Q: The target is a NIPSNAP family protein from Gordonia jinghuaiqii, possibly one domain of it: MIFEIRDYVAVPGKLPALISLFNEVSKPLMGKHELELVTAGMTCIGEDAFNGISYTIRFADLGDLDAKWSAFLSDPVWVTELAARTADGPIVGKMTRRVFDETPFGTIA
The starting binder is an antibody Fv, a heavy chain (HC) and a light chain (LC), each numbered sequentially from its own first residue: VH: QVQLQQSGPELVRPGVSVKISCKGSGYTFTSKRMHWVKQSHAESLEWIGVINPFYLRTNYNQKFKDKATMTVDISSSTAYLELARLTSEDSAIYYCARSLTDGKTFDYWGQGTLVTVSS VL: DIVMTQTPKFLLVSAGDKVTITCKASQSIYDFATWYQQKPGQSPKLLIYYADKRYAGVPDRFTGSGYGTDFTFTISTVQAEDLAVYFCQQSRSDTPTFGGGTKVEIK

Structure prediction before any mutation:
């Protein structure tokens, strides 16, 4: 299994729009395309506190990650809703991603 | 063969609690979320909530948050629904339902458990 | 909560007729519409999900369509075994909600 962490920093003043995009569009589509959401949260302490979100998705491997993200990104719901919600400018200022391999550590009870 | 086997009918007095069971077989119990649905009459289905047996996380319909408690026993592949402080309005058929991997499409349903609250 | 308004409430039809059932959502549910069949004395059974996808083993006479707020479920050539109550459901929100059901009877 591998885990992808995505960190998003909102454009100033756009955190409510970013959270709305995630809750109303991204999360339902992650369900539809079987992107297994492990956790999600808003940054409360640290850099970009109260201006960013982070979420973690579990995949079987990199092939699974690629197939599921490809299906998500090509879904007409995503294309249409993202375009509508960003018509007046971008919502995301910065996005970073990291992929972790759990294999070296085994099961953490 | 996927099967959801629910506990039998309950006839109870107002004010008591009841605990309904749903045993899943024919699949890996922790791989799919379990939902509970209330059917008050032929045209009335209401979603109660979902439990994820892998992460042990729950989400309740706000209407049922003070009425229902969902738990699982992973070792017996059994989900439970507890209904508290029963009234006549709680008389219904209660279904467990498994969802697809999307967590939202109910592909297998238990046979239902009739709960009758006598006044 | 997203309200699903299902019409008609009741249909009496002859074998071979086309059955059309509609659901209207109080707000957009994109394509997150699901259709279930509940035969007398049985549990609900999945027929259609994500508006137009037929579940495995479901006959071709059952179809669904729609996007946004208006959804249609069709039985192209109804058969005697299709006597049931049919329910729509939205799954866009974290609280799924069902339509009020349509009872289909065959004369």
Where do the two meet?

A: On a surface with two characters. HC faces target loop and strand residues Gly31, Glu34, Glu36, Leu37, Val38 and Arg58. LC covers helical residues Glu24, Lys27, Pro28, Leu29, Lys32, Val77 and Glu81. All of this, structures and verdicts on binding alike, is computed; nothing here has been measured.

Q: Take LC F32L + D94E first. Phe32, in CDR-L1, packs on target Pro28, Leu29 and Lys32, while Asp94, in CDR-L3, forms a salt bridge with target Lys27. What happens?

A: The mutant scores far below the starting design, which stays the best design so far. The model no longer places the binder reliably, so the new contacts can't be read. Leucine lacks phenylalanine's aromatic ring, and glutamate is longer than aspartate; either change could be responsible.

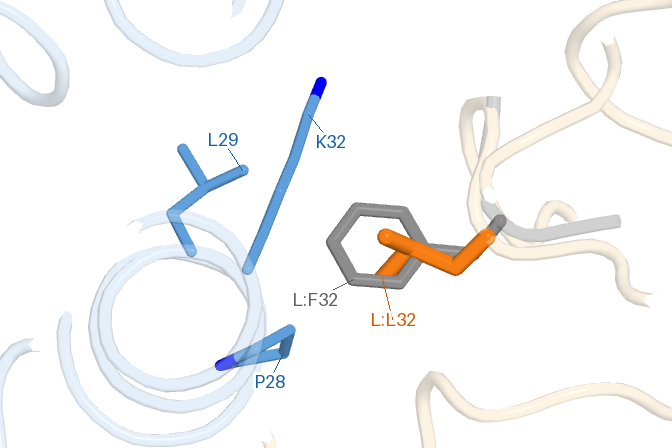
LC F32L near target Pro28, Leu29 and Lys32, with the old side chain in gray, the new one in orange and the target's residues in blue. Only one of the repeated predictions is pictured each time, with dashes for its possible hydrogen bonds; some don't hold up in repeat predictions, and the text doesn't count them.

Q: And HC F54R + D102K? Phe54, in CDR-H2, packs on target Arg58; Asp102, in CDR-H3, rests against target Gly31.

A: This mutant is predicted to bind more tightly, and both changes are carried forward. Arg54 forms a salt bridge with target Glu36, despite sitting near the like-charged Arg58. Lys102 packs on Gly31, Glu34 and Glu36, and its backbone hydrogen-bonds with that of Gly31, as does the backbone of neighboring HC Gly103. Positive side chains probably suit this acidic stretch, though the pair doesn't show which change matters more.

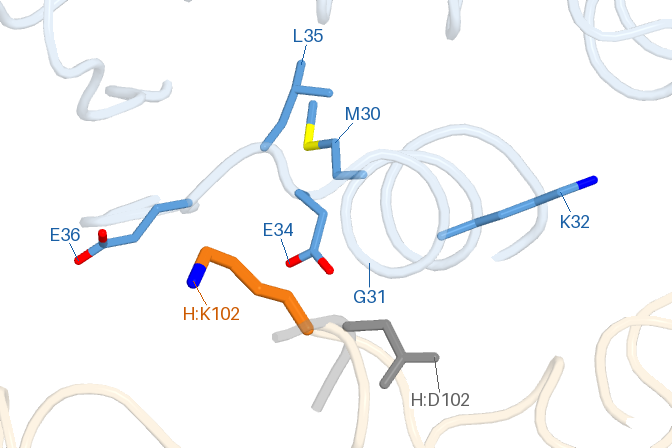
HC D102K beside target Gly31, Glu34 and Glu36.

Q: On that new best design so far, what does HC R57Q do? Arg57 is in CDR-H2.

A: Arg57's side chain hydrogen-bonds to the backbone of target Leu37 and Val38. With glutamine there, the mutant scores below the best design so far and is set aside. Gln57 keeps only the bond to Val38. HC Lys102 gains a salt bridge with target Glu34, evidently without making up the difference. Glutamine's shorter, uncharged side chain is a likely reason.

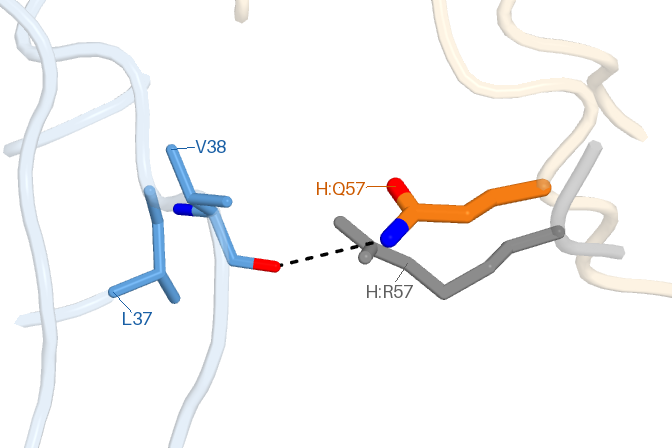
HC R57Q at the backbone of target Leu37 and Val38.

Q: What if HC R57Q is paired with LC K53N, in CDR-L2?

A: Arg57 holds the same two backbone bonds, while Lys53 has no steady contact with the target. The mutant is predicted to bind more weakly, so the best design so far is unchanged. This time Gln57 makes no steady contact, and neither does Asn53. HC Tyr55 turns from Val38 toward Arg58, and Lys102 again pairs with Glu34. Losing Arg57's hold probably matters, since R57Q alone also scores lower.

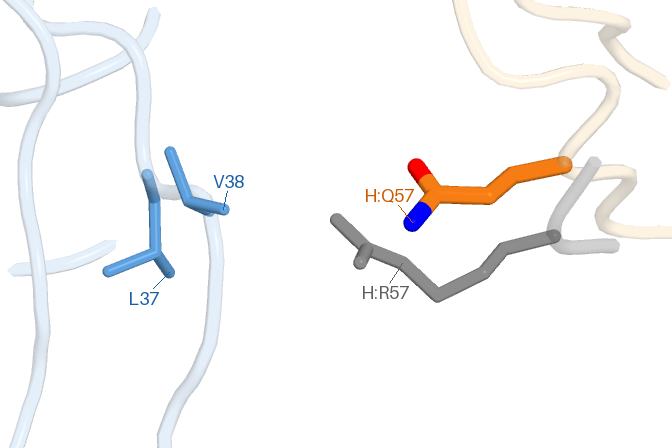
HC R57Q, from the pair with LC K53N, near target Leu37 and Val38.

Q: Next, HC Y55H + T101W. Tyr55, in CDR-H2, hydrogen-bonds to target Glu36 and packs on Glu36 and Val38; Thr101, in CDR-H3, packs on target Glu34.

A: Far below the best design so far, which remains in place. His55 loses steady contact. Trp101 packs on Glu34 and hydrogen-bonds to it, yet HC Lys102 lets go of Gly31 and HC Arg57 loses its bond to Leu37. Tryptophan's bulk may be disturbing its neighbors, but the two changes can't be separated here.

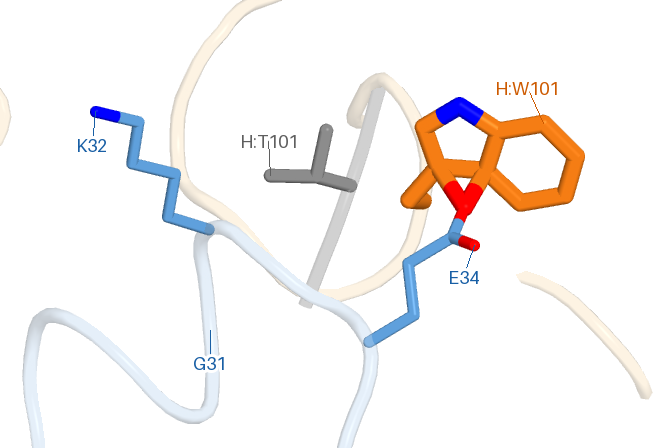
HC T101W near target Gly31, Lys32 and Glu34.

Q: How about LC Y50R + D94S?

A: Tyr50, in CDR-L2, packs on target Lys32, and Asp94 holds its salt bridge with Lys27. The mutant scores far lower, and neither change is kept. The binder's placement is too uncertain to describe new contacts. Charge offers a plausible reason: arginine would bring a positive group toward Lys32, and serine can't replace the negative charge facing Lys27.

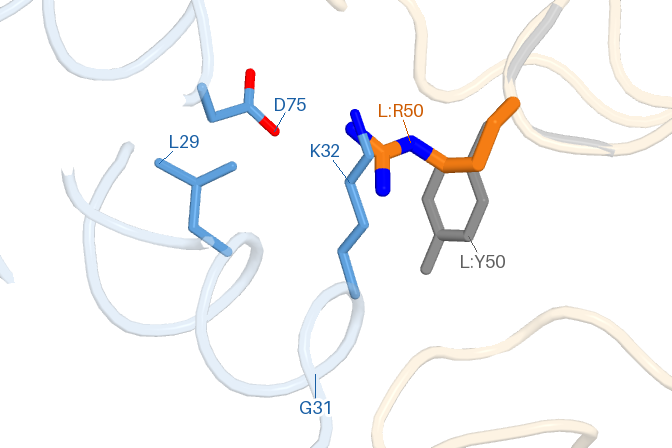
LC Y50R, laid onto the earlier design's pose, near target Lys32 and Asp75.

Q: LC Y30I is a single change in CDR-L1. Tyr30 hydrogen-bonds to the backbone of target Glu24 and packs on Val77 and Glu81. Does isoleucine serve?

A: The prediction is much weaker binding, and the best design so far keeps Tyr30. Again the model gives no dependable placement. Isoleucine is greasy enough to pack, but its side chain can't hydrogen-bond and has no aromatic ring, which probably explains at least part of the drop.

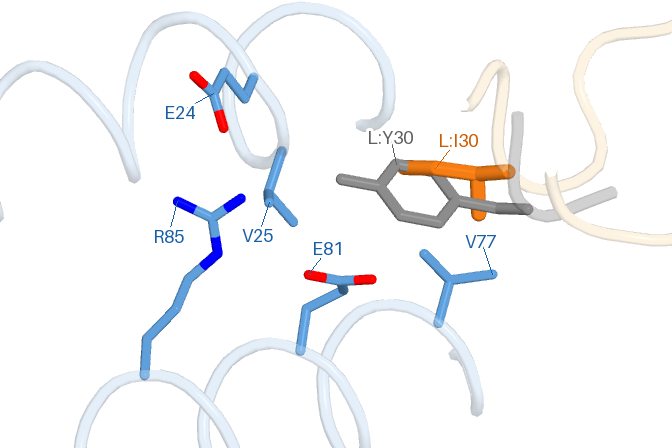
LC Y30I near target Glu24, Val77 and Glu81.

Q: Could lysine work at both HC positions in R54K + T101K?

A: Arg54 pairs with target Glu36 while lying near Arg58, and Thr101 packs on Glu34. The double mutant scores below the best design so far, so both residues stay. Lys54 keeps its predecessor's contacts, and Lys101 even adds a salt bridge with Glu34. Tyr55 also gains a hydrogen bond to Arg58, while Lys102 loses its backbone bond with Gly31. That loss may contribute, but the contacts don't clearly explain the result.

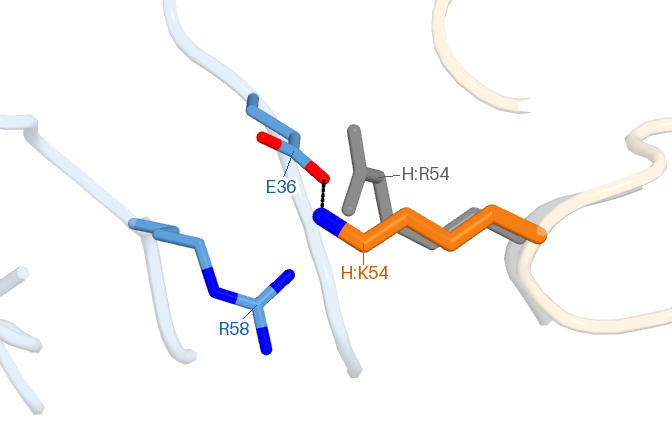
HC R54K between target Glu36 and Arg58.

Q: And HC R54S + LC Y50L, which alters one residue on each chain?

A: Before the changes, Arg54 pairs with Glu36 and Tyr50 packs on Lys32. Afterward, binding is predicted to be weaker, and the best design so far stands. Ser54 makes no steady contact, whereas Leu50 still packs on Lys32. Elsewhere, HC Arg57 loses Leu37, LC Tyr30 loses its bond to Glu24, and LC Asp31 is no longer close to the like-charged target Asp75; Lys102 gains a salt bridge with Glu34. Serine is short and uncharged, so losing the pairing with Glu36 is a likely contributor.

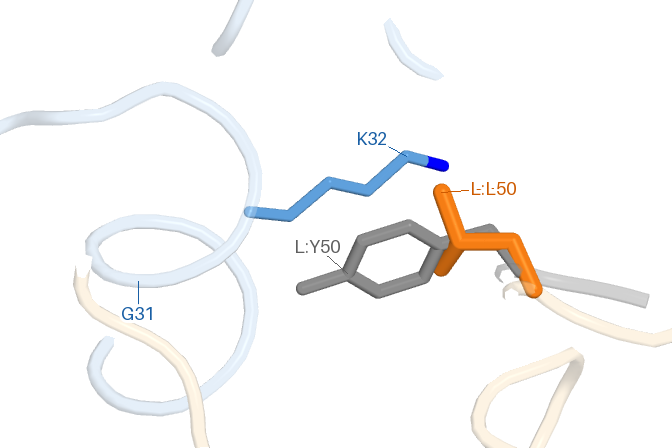
LC Y50L against target Lys32, with Gly31 nearby.

Q: HC L56G + R57Q changes two neighbors in CDR-H2. Leu56 has no steady target contact; Arg57 holds the backbone of Leu37 and Val38. The result?

A: Another mutant that scores below the best design so far. Neither Gly56 nor Gln57 makes steady contact. Arg54 loses its salt bridge with Glu36, and Tyr55 swaps Glu36 for a hydrogen bond to Arg58, while Lys102 gains Glu34. Glycine's flexibility may loosen the loop, but R57Q is also present, so the blame can't be assigned.

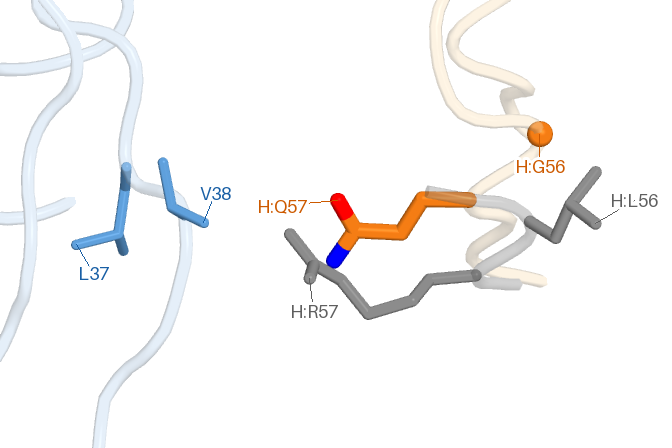
HC L56G + R57Q near target Leu37 and Val38.

Q: What about HC R54K + LC F32E, with Arg54 on Glu36 and Phe32 on Pro28, Leu29 and Lys32?

A: It falls far below the best design so far, and the whole binder shifts on the target. Lys54 has no steady contact, and Glu32 only grazes Pro28. HC Tyr55 loses Glu36 and Val38. LC picks up substitutes: Tyr30 bonds to Arg85, Asp31 packs on Val77 and Tyr67 bonds to Glu81. A charged side chain is probably a poor replacement for an aromatic ring against Pro28 and Leu29, though the paired change clouds the verdict.

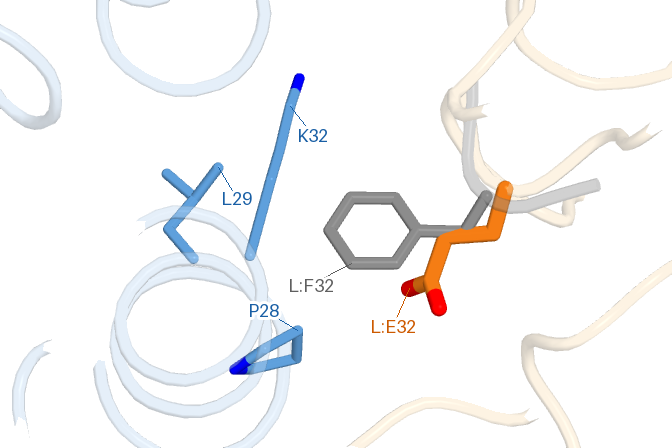
LC F32E near target Pro28, Leu29 and Lys32.

Q: Now HC R54W + LC Y50E. Can tryptophan replace the Arg54–Glu36 salt bridge, and glutamate the packing of Tyr50 on Lys32?

A: Not according to the prediction: the mutant scores far lower and isn't adopted. Trp54 packs on Arg58 but gives up Glu36. Glu50 still packs on Lys32 without forming a salt bridge, and Asp31 moves away from Asp75. Tryptophan's lack of charge probably costs the pairing with Glu36, but the size of the drop can't be pinned on either change.

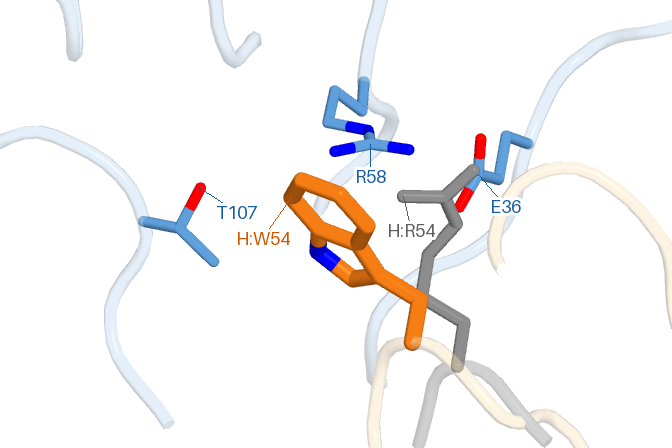
HC R54W near target Glu36, Arg58 and Thr107.

Q: LC Y50R returns, this time with R92Y in CDR-L3. Tyr50 packs on Lys32, while Arg92 makes only marginal contact with target Glu24 and Pro28. How does this pair fare?

A: It is predicted to bind far more weakly, leaving the best design so far as it was. The model can't settle on a placement, so neither new residue has contacts to report. Arginine's positive charge near Lys32 is again a plausible problem, but R92Y could also contribute.

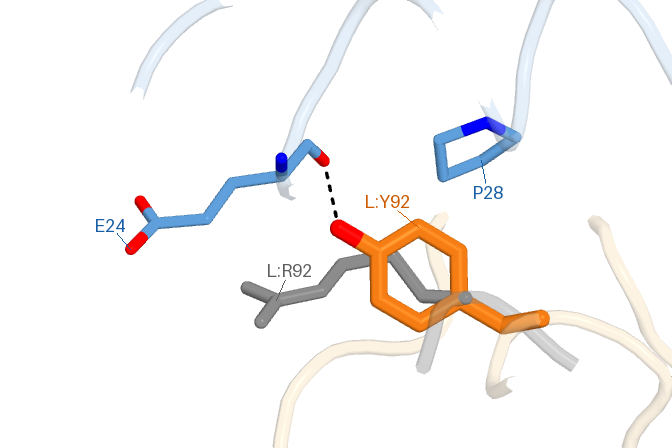
LC R92Y near target Glu24 and Pro28.

Q: Then LC Y50E + D94E puts glutamate at two positions, facing target Lys32 and Lys27. Does the added negative charge help?

A: The mutant scores far below the best design so far. Glu50 does gain a salt bridge with Lys32 while packing on it, but Glu94 barely reaches Lys27, where Asp94 had a salt bridge. On HC, Arg54 and Tyr55 lose their polar contacts with Glu36, and Arg57 comes close to Arg58; LC Arg92 gains a bond to the backbone of Glu24. Matching charge alone seems insufficient when other contacts are lost.

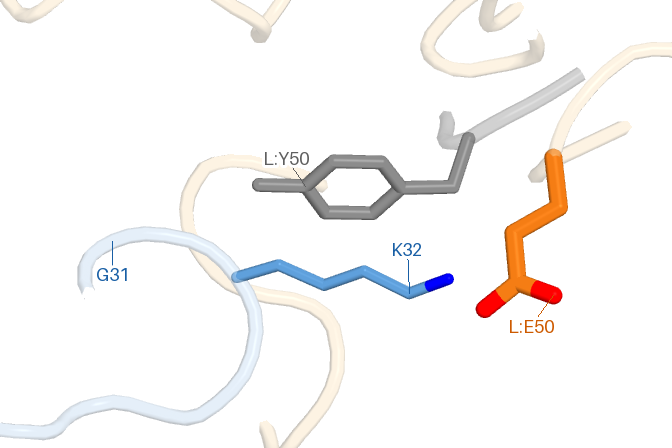
LC Y50E beside target Lys32, with Gly31 nearby.

Q: HC T101N is a single change. Thr101 packs on target Glu34; what does asparagine do?

A: It raises the score, giving a new best design so far that carries Asn101. The new side chain hydrogen-bonds to the backbone of Lys32 and packs on Lys32 and Glu34. Its polar amide group likely suits this spot, and here the gain belongs to one change.

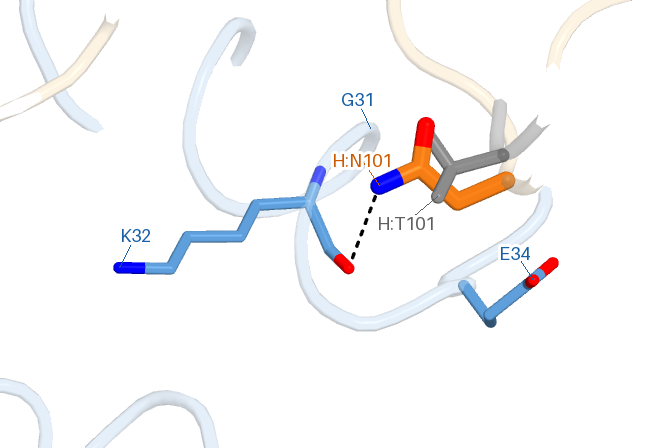
HC T101N near target Gly31, Lys32 and Glu34.

Q: From there, HC Y55L removes the ring and hydroxyl that touch Glu36 and Val38. What follows?

A: The mutant scores about level with the best design so far, which is retained. Leu55 hardly reaches Glu36, but Arg54 now packs on Arg58 and LC Arg92 on Pro28. Those gains may offset the loss, suggesting that Tyr55's contacts are less critical than they look.

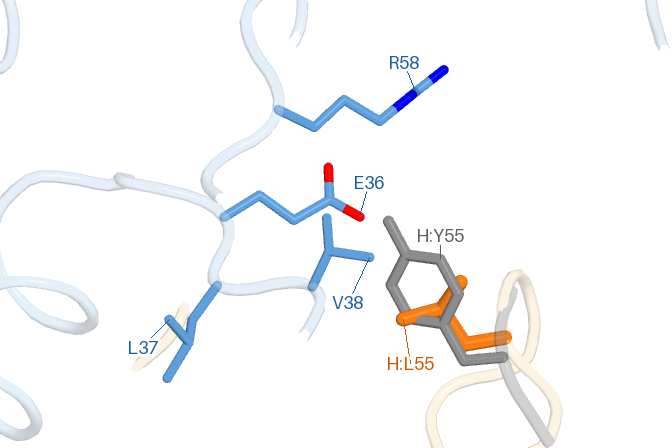
HC Y55L near target Glu36, Val38 and Arg58.

Q: And HC R33N + LC R92K? Arg33, in CDR-H1, has no steady target contact, and Arg92 has only slight contact with Glu24 and Pro28.

A: This mutant is predicted to bind more tightly, so both changes join the best design so far. Lys92 packs on Glu24 and forms a salt bridge with it. Asn33 still has no steady contact, while HC Arg54 adds packing on Arg58. Lys92's new pairing of opposite charges is a plausible reason, but R33N hasn't been isolated.

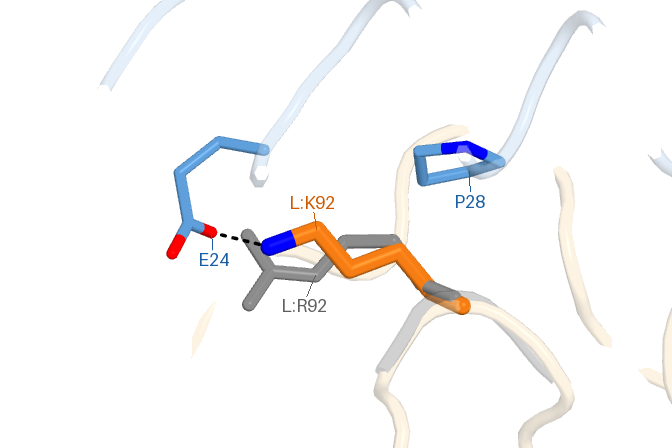
LC R92K near target Glu24 and Pro28.

Q: Which design is the overall best?

A: The one carrying HC R33N, F54R, T101N and D102K with LC R92K. It scores far above the starting design: VH: QVQLQQSGPELVRPGVSVKISCKGSGYTFTSKNMHWVKQSHAESLEWIGVINPRYLRTNYNQKFKDKATMTVDISSSTAYLELARLTSEDSAIYYCARSLNKGKTFDYWGQGTLVTVSS VL: DIVMTQTPKFLLVSAGDKVTITCKASQSIYDFATWYQQKPGQSPKLLIYYADKRYAGVPDRFTGSGYGTDFTFTISTVQAEDLAVYFCQQSKSDTPTFGGGTKVEIK

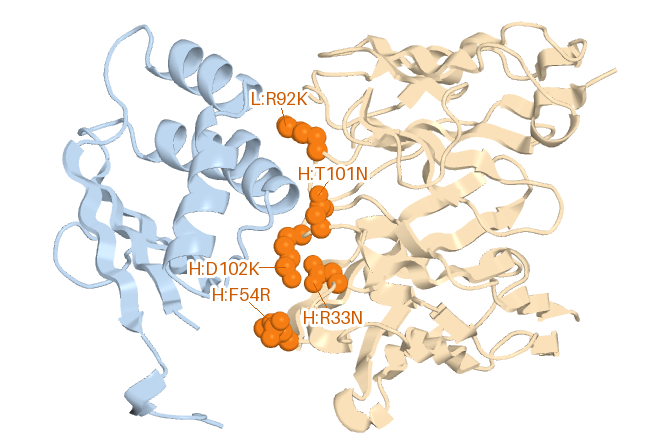
The whole final complex, with the target in pale blue, the binder in pale orange and the side chains that differ from the start as orange spheres.

Q: So what does this target want from a binder?

A: On HC, the predictions favor positive charge toward Glu34 and Glu36: Arg54 and Lys102 arrive together in a better mutant, and every later replacement of Arg54 scores lower, always alongside another change. Arg57 should keep its long side chain for the backbone of Leu37 and Val38. Position 101 favors asparagine, a modest polar residue, over threonine. Tyr55 tolerates leucine.

On LC, Tyr30 looks essential, and isoleucine is a poor substitute. Phe32 appears to supply an aromatic surface for Pro28 and Leu29, and Asp94 a negative charge of the right length for Lys27; their replacements fail only in pairs, so that advice is less certain. Tyr50 is best kept against Lys32, since arginine, glutamate and leucine all appear in weaker pairs. Lys92 looks useful facing Glu24, with the credit still shared with R33N.

Above all, avoid trading an established contact for a new charge or extra bulk: a gained salt bridge often fails to repay what is lost elsewhere.